Editing a minibinder against a CarD-like/TRCF domain protein

The surface that the binder covered was made up of an exposed strand edge, some aromatic side chains beside it, and neighbouring loops and helices that included a positively charged patch. It belonged to our target, a CarD-like/TRCF RNAP-interacting domain-containing protein from Eubacteriales. Every structure and binding outcome here came from computational prediction, and none was measured.

The target had this sequence: MHCVNEYVSYGTQGICQIEAIRSIQFEGCSGAREYYVLHPIDQVQSSIFVPVDNQRLTSRMRPVLSPEEIDRAILSVKGRQLSWVRDRKQRAELFHKILTERKPEDLLLLAGCLYRHAQEEPKGLSSSDAQALKTAEATIEQEFTFSLQLGTQTVGHYIREKLGLAEGAAPGTYE

The starting minibinder, 63 residues long, had this one: MKLRVFRTRNTVLFFLFDDDDLLAVFEHRVGNEAEARRAIERVRRRVRFEEGRPVEVVVIEVR

Predicted structure:
């Protein structure tokens, strides 16, 4: 259950604010239903209406991570790596799960995995893997910047500092 | 899955269905036809990605 004015992470739409919980009857639909009315913080012209009684979709909503939760997630990936899945279909399913569930630990591990694979492959990442990395980066950047209020510091720099890594450490090194 | 899209002068309204289940509604304000088309394509791609399934788009113009 979420409250009006709460900020939430909602699927691939990123950080949203709950503008209202409202009973709405959309034209062409039978009966009124109760909806969360979400407003993405980076899209002033968009509204999202999620039926309150739809657990599949409301389960995609979670509170924005606190700075303490972000630090804990960063520290939890130290010395860990997401294993490369060779089968393209299974890999895409894994990445899709991580990208839609948006657990910070998993997003960091996914990004690290793809950074390492890109460095090891002369041809670089496949188109679908590159898009997965871009999506993970955007997700991490938006939420960490929002919660930590970083100003001019990049999220990458913040992560390296928390892990105690050298200034020149490669992206995705979580030793 | 079906994304039913209702267009008016100032908005694009999307109804996402899984068979007969209404899962979500998206509303996007637009100022012109080009913005409407971009909004429809953006929502289609996002829904296809999130659901991991083909998404059929049906556009219905409303005055």
């Amino acid at each position: 259950m979420h409250c009006v004015n709460e900020y939430v992470s909602y699927g691939t739409q990123g950080i949203c604010q709950i503008e209202a919980i409202r009973s709405i009857q959309f034209e062409g639909c039978s009966g009124a239903r109760e909806y969360y009315v979400l407003h993405p913080i980076d899209q002033v012209q968009s509204s999202i209406f999620v039926p309150v009684d739809n657990q599949r979709l409301t389960s995609r909503m979670r509170p924005v991570l606190s700075p303490e939760e972000i630090d804990r997630a960063i520290l939890s990936v130290k010395g860990r790596q997401l294993s490369w899945v060779r089968d393209r279909k299974q890999r895409a399913e894994l990445f899709h799960k991580i990208l839609t569930e948006r657990k910070p630990e998993d997003l960091l591990l996914l990004a690290g995995c793809l950074y390492r694979h890109a460095q090891e492959e002369p041809k670089g990442l496949s188109s679908s893997d590159a898009q997965a990395l871009k999506t993970a980066e955007a997700t991490i950047e938006q939420e960490f910047t929002f919660s930590l209020q970083l100003g001019t510091q990049t999220v990458g720099h913040y992560i390296r500092e928390k892990l105690g890594l050298a200034e020149g450490a490669a992206p995705g090194t979580y030793e | 899955m079906k994304l039913r899209v209702f267009r008016t002068r100032n908005t694009v309204l999307f109804f996402l269905f899984d068979d007969d289940d209404l899962l979500a509604v998206f509303e996007h304000r637009v100022g012109n036809e080009a913005e409407a088309r971009r909004a429809i394509e953006r929502v289609r791609r996002r829904v296809r990605f999130e659901e991991g399934r083909p998404v059929e788009v049906v556009v219905i113009e409303v005055r």

The binder's third strand paired with the target's backbone at Q45, S47 and F49. Its helix lay against target T12, Q13, H96 and L99, and its acidic side chains met target R56 and R60. Both chains happened to have an F26 and an F49, so keep an eye on whose is whose. Each candidate was made from the best design so far and compared with it. I'll call that design the reference.

We begin with V25G, in the third strand. The valine rested against target F26 and F49, and its backbone hydrogen-bonded to that of target F49. With this edit, the complex was predicted to be far less stable, and the valine stayed. The binder could no longer be placed on the target with confidence. Glycine has no side chain to bury and forms strands poorly, so both packing and pairing may have suffered.

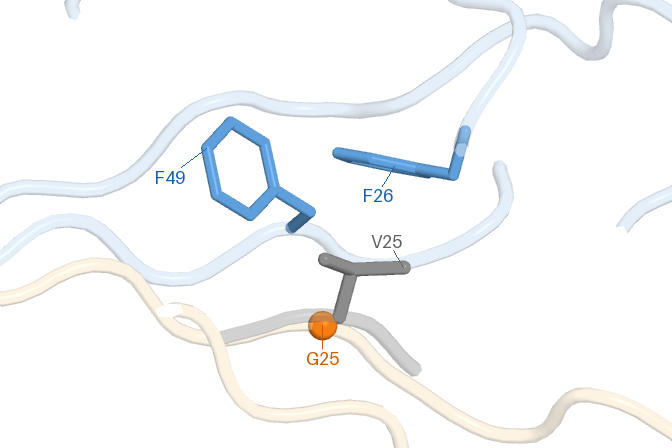
V25G is shown beside target F26 and F49, with the old side chain in gray, the new one in orange and the target's residues in blue. These views use one predicted model apiece and draw its polar contacts as dashes; a bond that most other predictions lack is treated as absent in the text.

Next came E50S, in the helix. The glutamate lay against target T12 and hydrogen-bonded to its side chain and its backbone. According to the prediction, this candidate bound worse than the reference, and it was dropped. Serine still touched T12 and bonded to its side chain, and binder R46 gained a hydrogen bond to target Q13. The bond to the T12 backbone was gone, presumably because serine was too short.

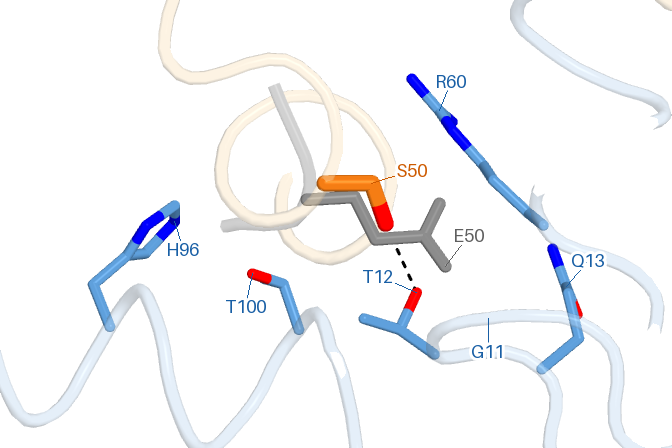
E50S is shown with target G11, T12, Q13, R60, H96 and T100.

D18E lengthened an acidic residue in the second strand that formed a salt bridge with target R56. The modelled interface was plausibly more stable, and this candidate became the reference. Glutamate kept the bridge, while binder E50 gained one with target R60 and binder L13 lost contact with target F26. The extra reach may have let the binder settle more comfortably against the arginines.

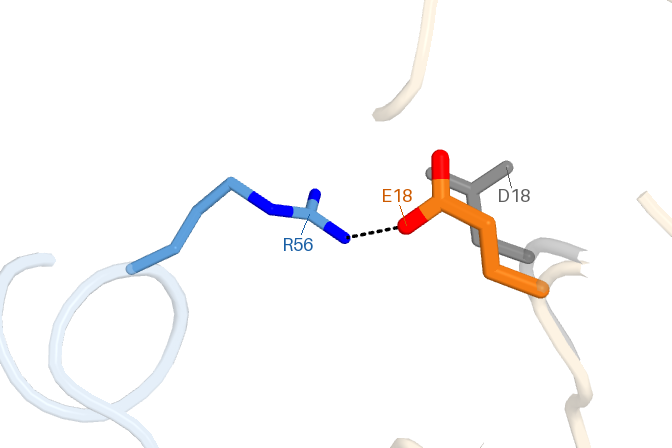
D18E is shown with target R56.

E50Q removed the charge from the glutamate that now met target R60 as well as T12. This candidate was predicted to bind about as strongly, so the reference stood. Glutamine gave up the salt bridge but lay against R60 and preserved the hydrogen bonds to T12, and binder R46 again bonded to target Q13. Reach and hydrogen bonding seemed to matter more here than negative charge.

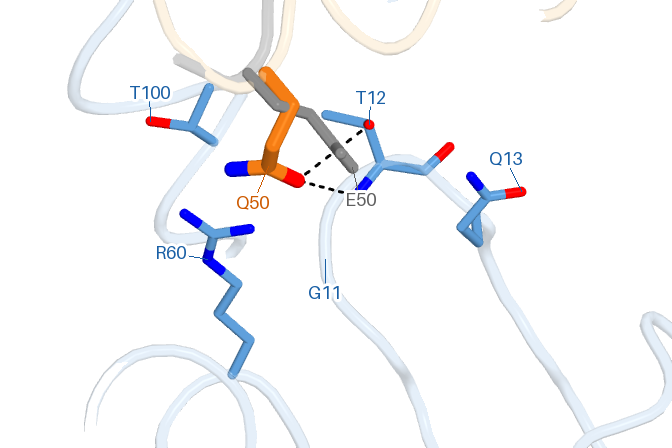
E50Q is shown among target G11, T12, Q13, R60 and T100.

V25Y put a tyrosine where valine touched target F26 and F49. Its affinity was estimated to be far lower than that of the reference, and it was set aside. Yet tyrosine kept those contacts and the backbone bond, and new contacts appeared from binder L22 to target C29 and from binder E27 to target S47 and F49. The contacts alone did not explain the loss.

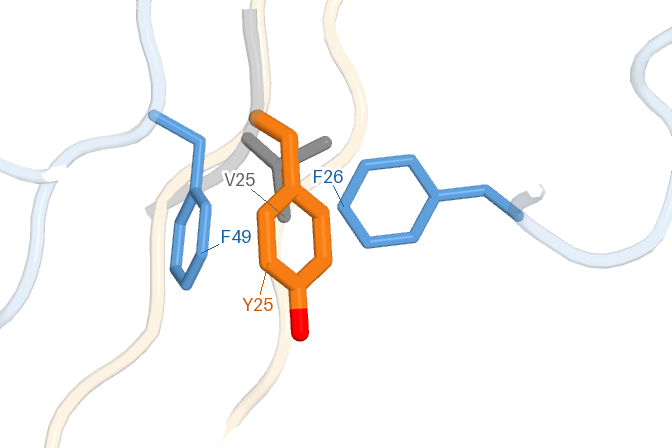
V25Y is shown beside target F26 and F49.

V25F offered the same target aromatics a phenylalanine in place of the valine. With it, the complex was expected to be far less stable, and valine remained. Packing and backbone pairing again survived, and binder L22 now touched target F26. Tyrosine's hydroxyl was therefore unlikely to be the whole problem. Taken with glycine, the rings suggested that this position suited a compact, branched side chain that favors a strand.

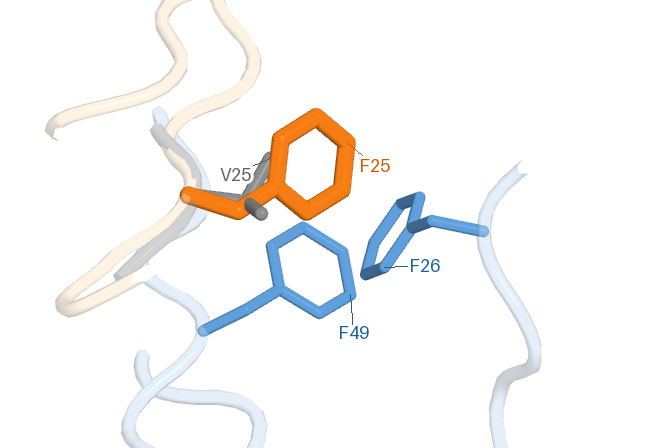
V25F is shown with target F26 and F49.

Now to the binder's own F49, in the helix, and the edit F49Q. The ring lay against target T12, H96, L99 and T100, and the residue made a backbone hydrogen bond with H96. The prediction had this candidate binding worse than the reference, so it was not kept. Glutamine only grazed target H96 and Q131, while binder R46 traded its packing against target Q13 for a hydrogen bond. A flexible polar chain probably could not replace the ring's broad nonpolar face.

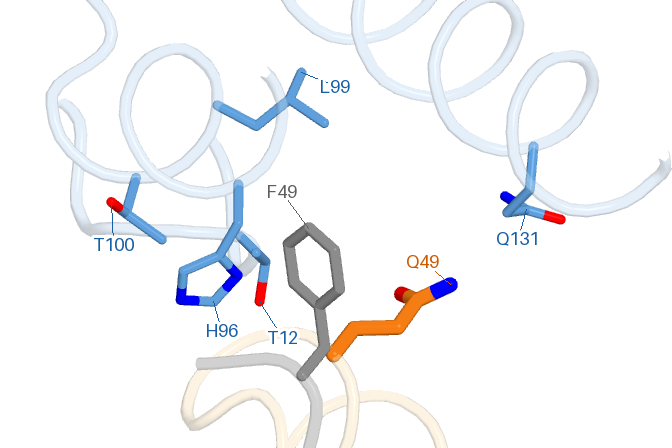
Binder F49Q is shown with target T12, H96, L99, T100 and Q131.

F49H placed a smaller, polar ring in that same patch between target T12, H96, L99 and T100. The computed interface was plausibly far less stable, and the reference was unchanged. Histidine merely brushed target H96, and binder E50 lost its bond to the T12 backbone, although binder L13 and E27 gained contacts with target F26 and F49, respectively. Being aromatic was apparently not enough, and the disturbance next door may have added to the cost.

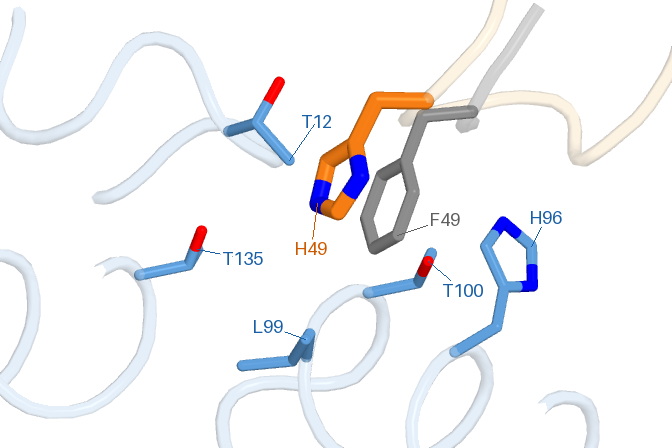
Binder F49H is shown with target T12, H96, L99, T100 and T135.

E50K reversed the charge of the glutamate that bonded to target T12 and paired with target R60. This candidate was predicted to bind far less strongly and was discarded. No reliable arrangement of the complex emerged, so there were no new contacts to read. Lysine cannot accept hydrogen bonds as glutamate and glutamine do, and R60 would likely have repelled it.

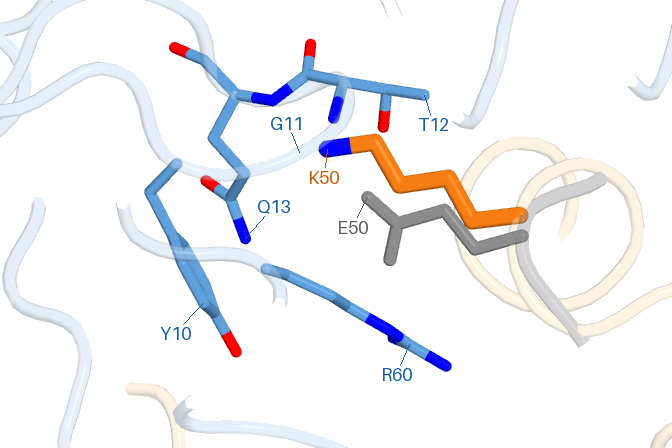
E50K, laid onto the earlier design's pose, is shown with target Y10, G11, T12, Q13 and R60.

One residue along, E51L replaced a glutamate that formed salt bridges with target R56 and R60. The estimated affinity fell far below that of the reference, which kept its glutamate. Leucine found no lasting contact with the target. Binder L22 also lost a backbone hydrogen bond with target R33, while binder E27 gained contact with target F49. The likely cause was the loss of an acidic partner for the arginines.

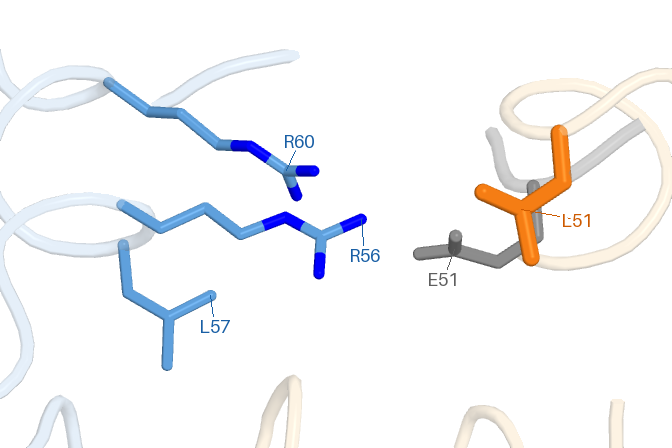
E51L is shown with target R56, L57 and R60.

F49L put an aliphatic side chain where the binder's ring touched target T12, H96, L99 and T100. With leucine there, the complex was predicted to be less stable, and the edit was not carried forward. Leucine kept the T12 contact and the backbone bond with H96 but no longer packed against H96, L99 or T100. Binder E50 gained contacts with target G11 and R60, as did binder E27 with target F49. Leucine was nonpolar, but probably too small to cover the patch.

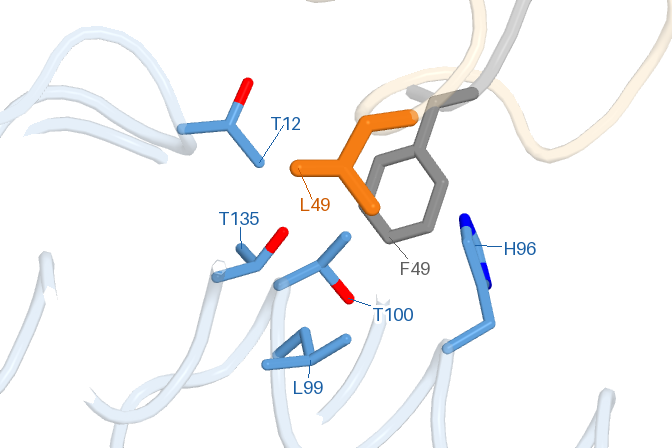
Binder F49L is shown among target T12, H96, L99, T100 and T135.

L22W enlarged a third-strand residue whose contact was a backbone hydrogen bond with target R33. According to the prediction, it bound much like the reference, so leucine stayed. Tryptophan kept that bond, lay against target C29 and R33, and hydrogen-bonded to target Y35. Binder L13, H28 and R46 also picked up contacts. A busier interface brought no evident gain, and the contacts did not reveal why.

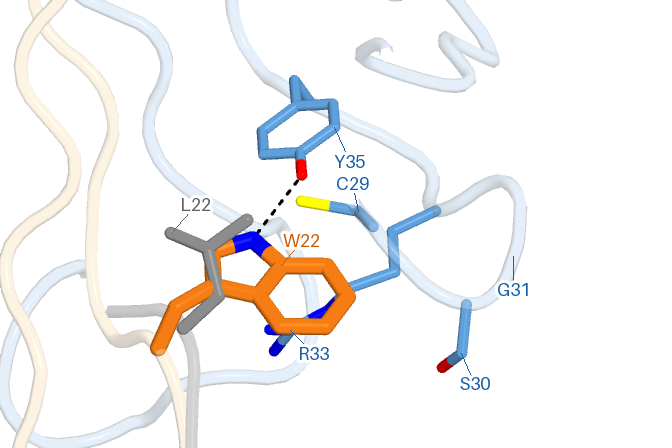
L22W is shown with target C29, S30, G31, R33 and Y35.

G52N changed a glycine in the loop after the binder's helix, which had no consistent contact with the target. The modelled interface was plausibly more stable, and the new reference carried both D18E and G52N. Asparagine rested against target H96, and binder E50 now packed against target R60. Asparagine tolerates many of the backbone shapes that glycine adopts, so it may have added a contact without straining the loop.

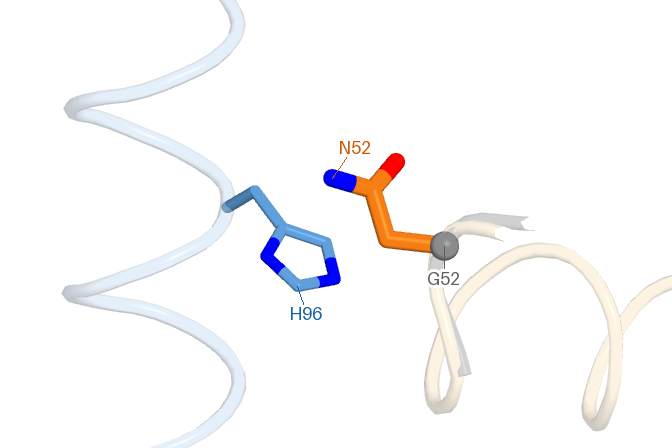
G52N is shown beside target H96.

H28N replaced a third-strand histidine that touched target Q45 and hydrogen-bonded to target S46. This candidate was expected to bind about as strongly, and the histidine was retained. Asparagine kept the bond to S46 and let go of Q45, which suggested that the ring's packing contributed little.

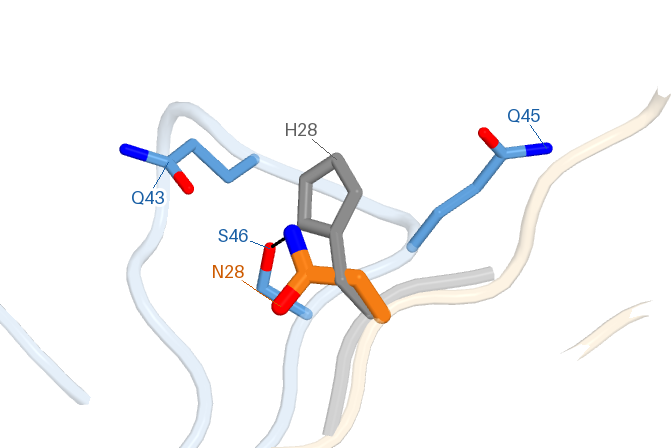
H28N is shown with target Q43, Q45 and S46.

F49L was then made in the reference containing N52, where the binder's ring touched target T12, H96 and L99 and the backbone bond with H96 persisted. Its affinity was estimated to be far lower, and phenylalanine stayed. Leucine touched only T12, this time without the H96 bond. Binder R29 stopped packing against target Q45, though binder E27 gained contact with target F49. The missing bond might explain why the same edit cost more in this setting.

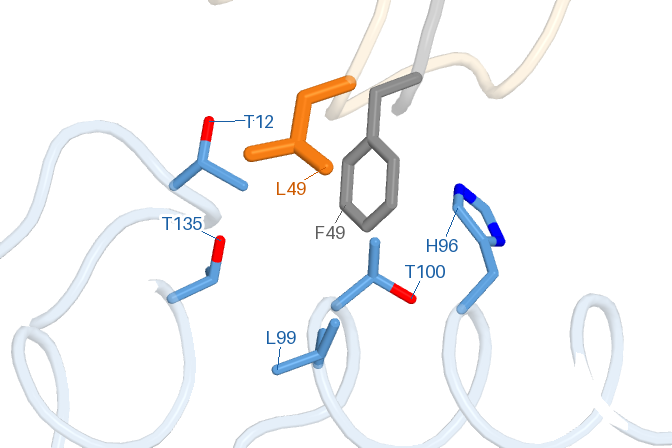
Binder F49L is shown with target T12, H96, L99, T100 and T135.

E50A trimmed the glutamate that hydrogen-bonded to target T12, formed a salt bridge with target R60 and lay against both. With alanine, the complex was computed to be less stable, and the reference held. Only the packing against T12 remained. As with serine, a short side chain seemed unable to make the bond to the T12 backbone that glutamate and glutamine shared.

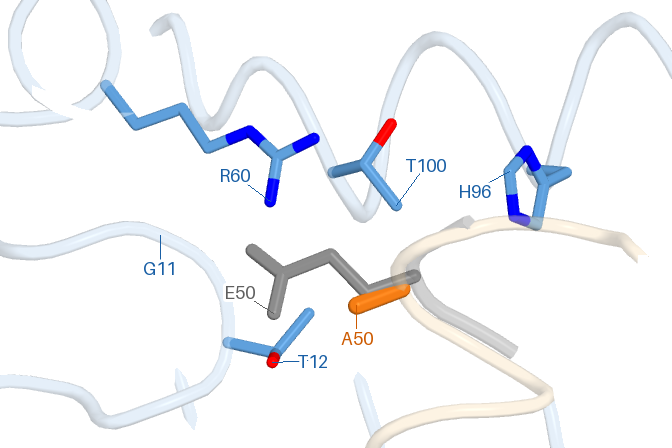
E50A is shown with target G11, T12, R60, H96 and T100.

A24S added a hydroxyl to a third-strand alanine that only skimmed target F49, P51 and L57. According to the prediction, this candidate bound better than the reference, and it took its place. Serine formed a hydrogen bond to the backbone of target F49, probably reinforcing the neighbouring strand pairing with very little added bulk.

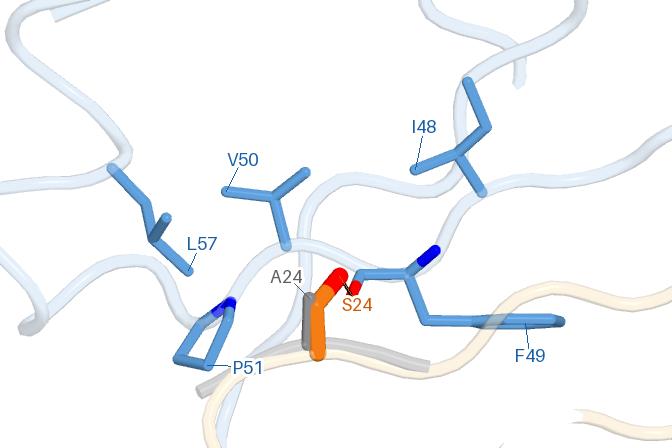
A24S is shown with target I48, F49, V50, P51 and L57.

The best design overall thus carried D18E, G52N and A24S. It was predicted to bind far better than the starting design, and its interface was modelled with confidence.

Its sequence was: MKLRVFRTRNTVLFFLFEDDDLLSVFEHRVGNEAEARRAIERVRRRVRFEENRPVEVVVIEVR

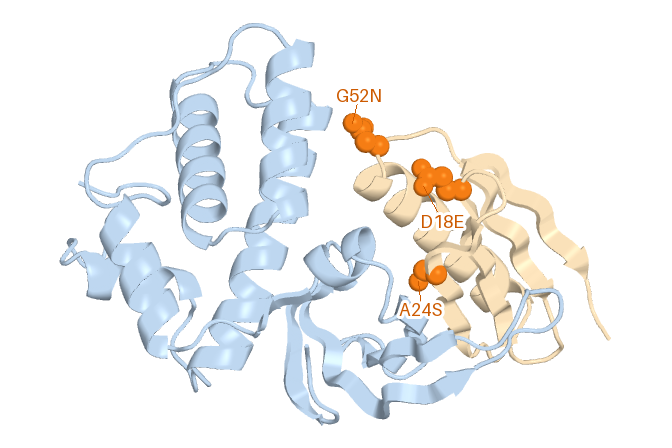
The whole final complex is shown with the target in pale blue, the binder in pale orange and the side chains that differ from the start as orange spheres.

So what did this target want from a binder? The predictions favored a strand paired with the target's backbone from Q45 to F49, with a compact valine at binder position 25 against the target's aromatics and a small hydrogen-bonding serine at 24. In the binder's helix, they favored phenylalanine at 49 for the patch around target H96 and L99, and glutamate or glutamine at 50 to reach the backbone of target T12. Target R56 and R60 were best met by glutamates at binder positions 18 and 51, and target H96 by an added asparagine at 52.

The predictions were indifferent to tryptophan at binder position 22 and asparagine at 28. They argued against glycine or an aromatic ring at 25, smaller or more polar side chains at 49, short or positive ones at 50, and a nonpolar replacement for the acid at 51.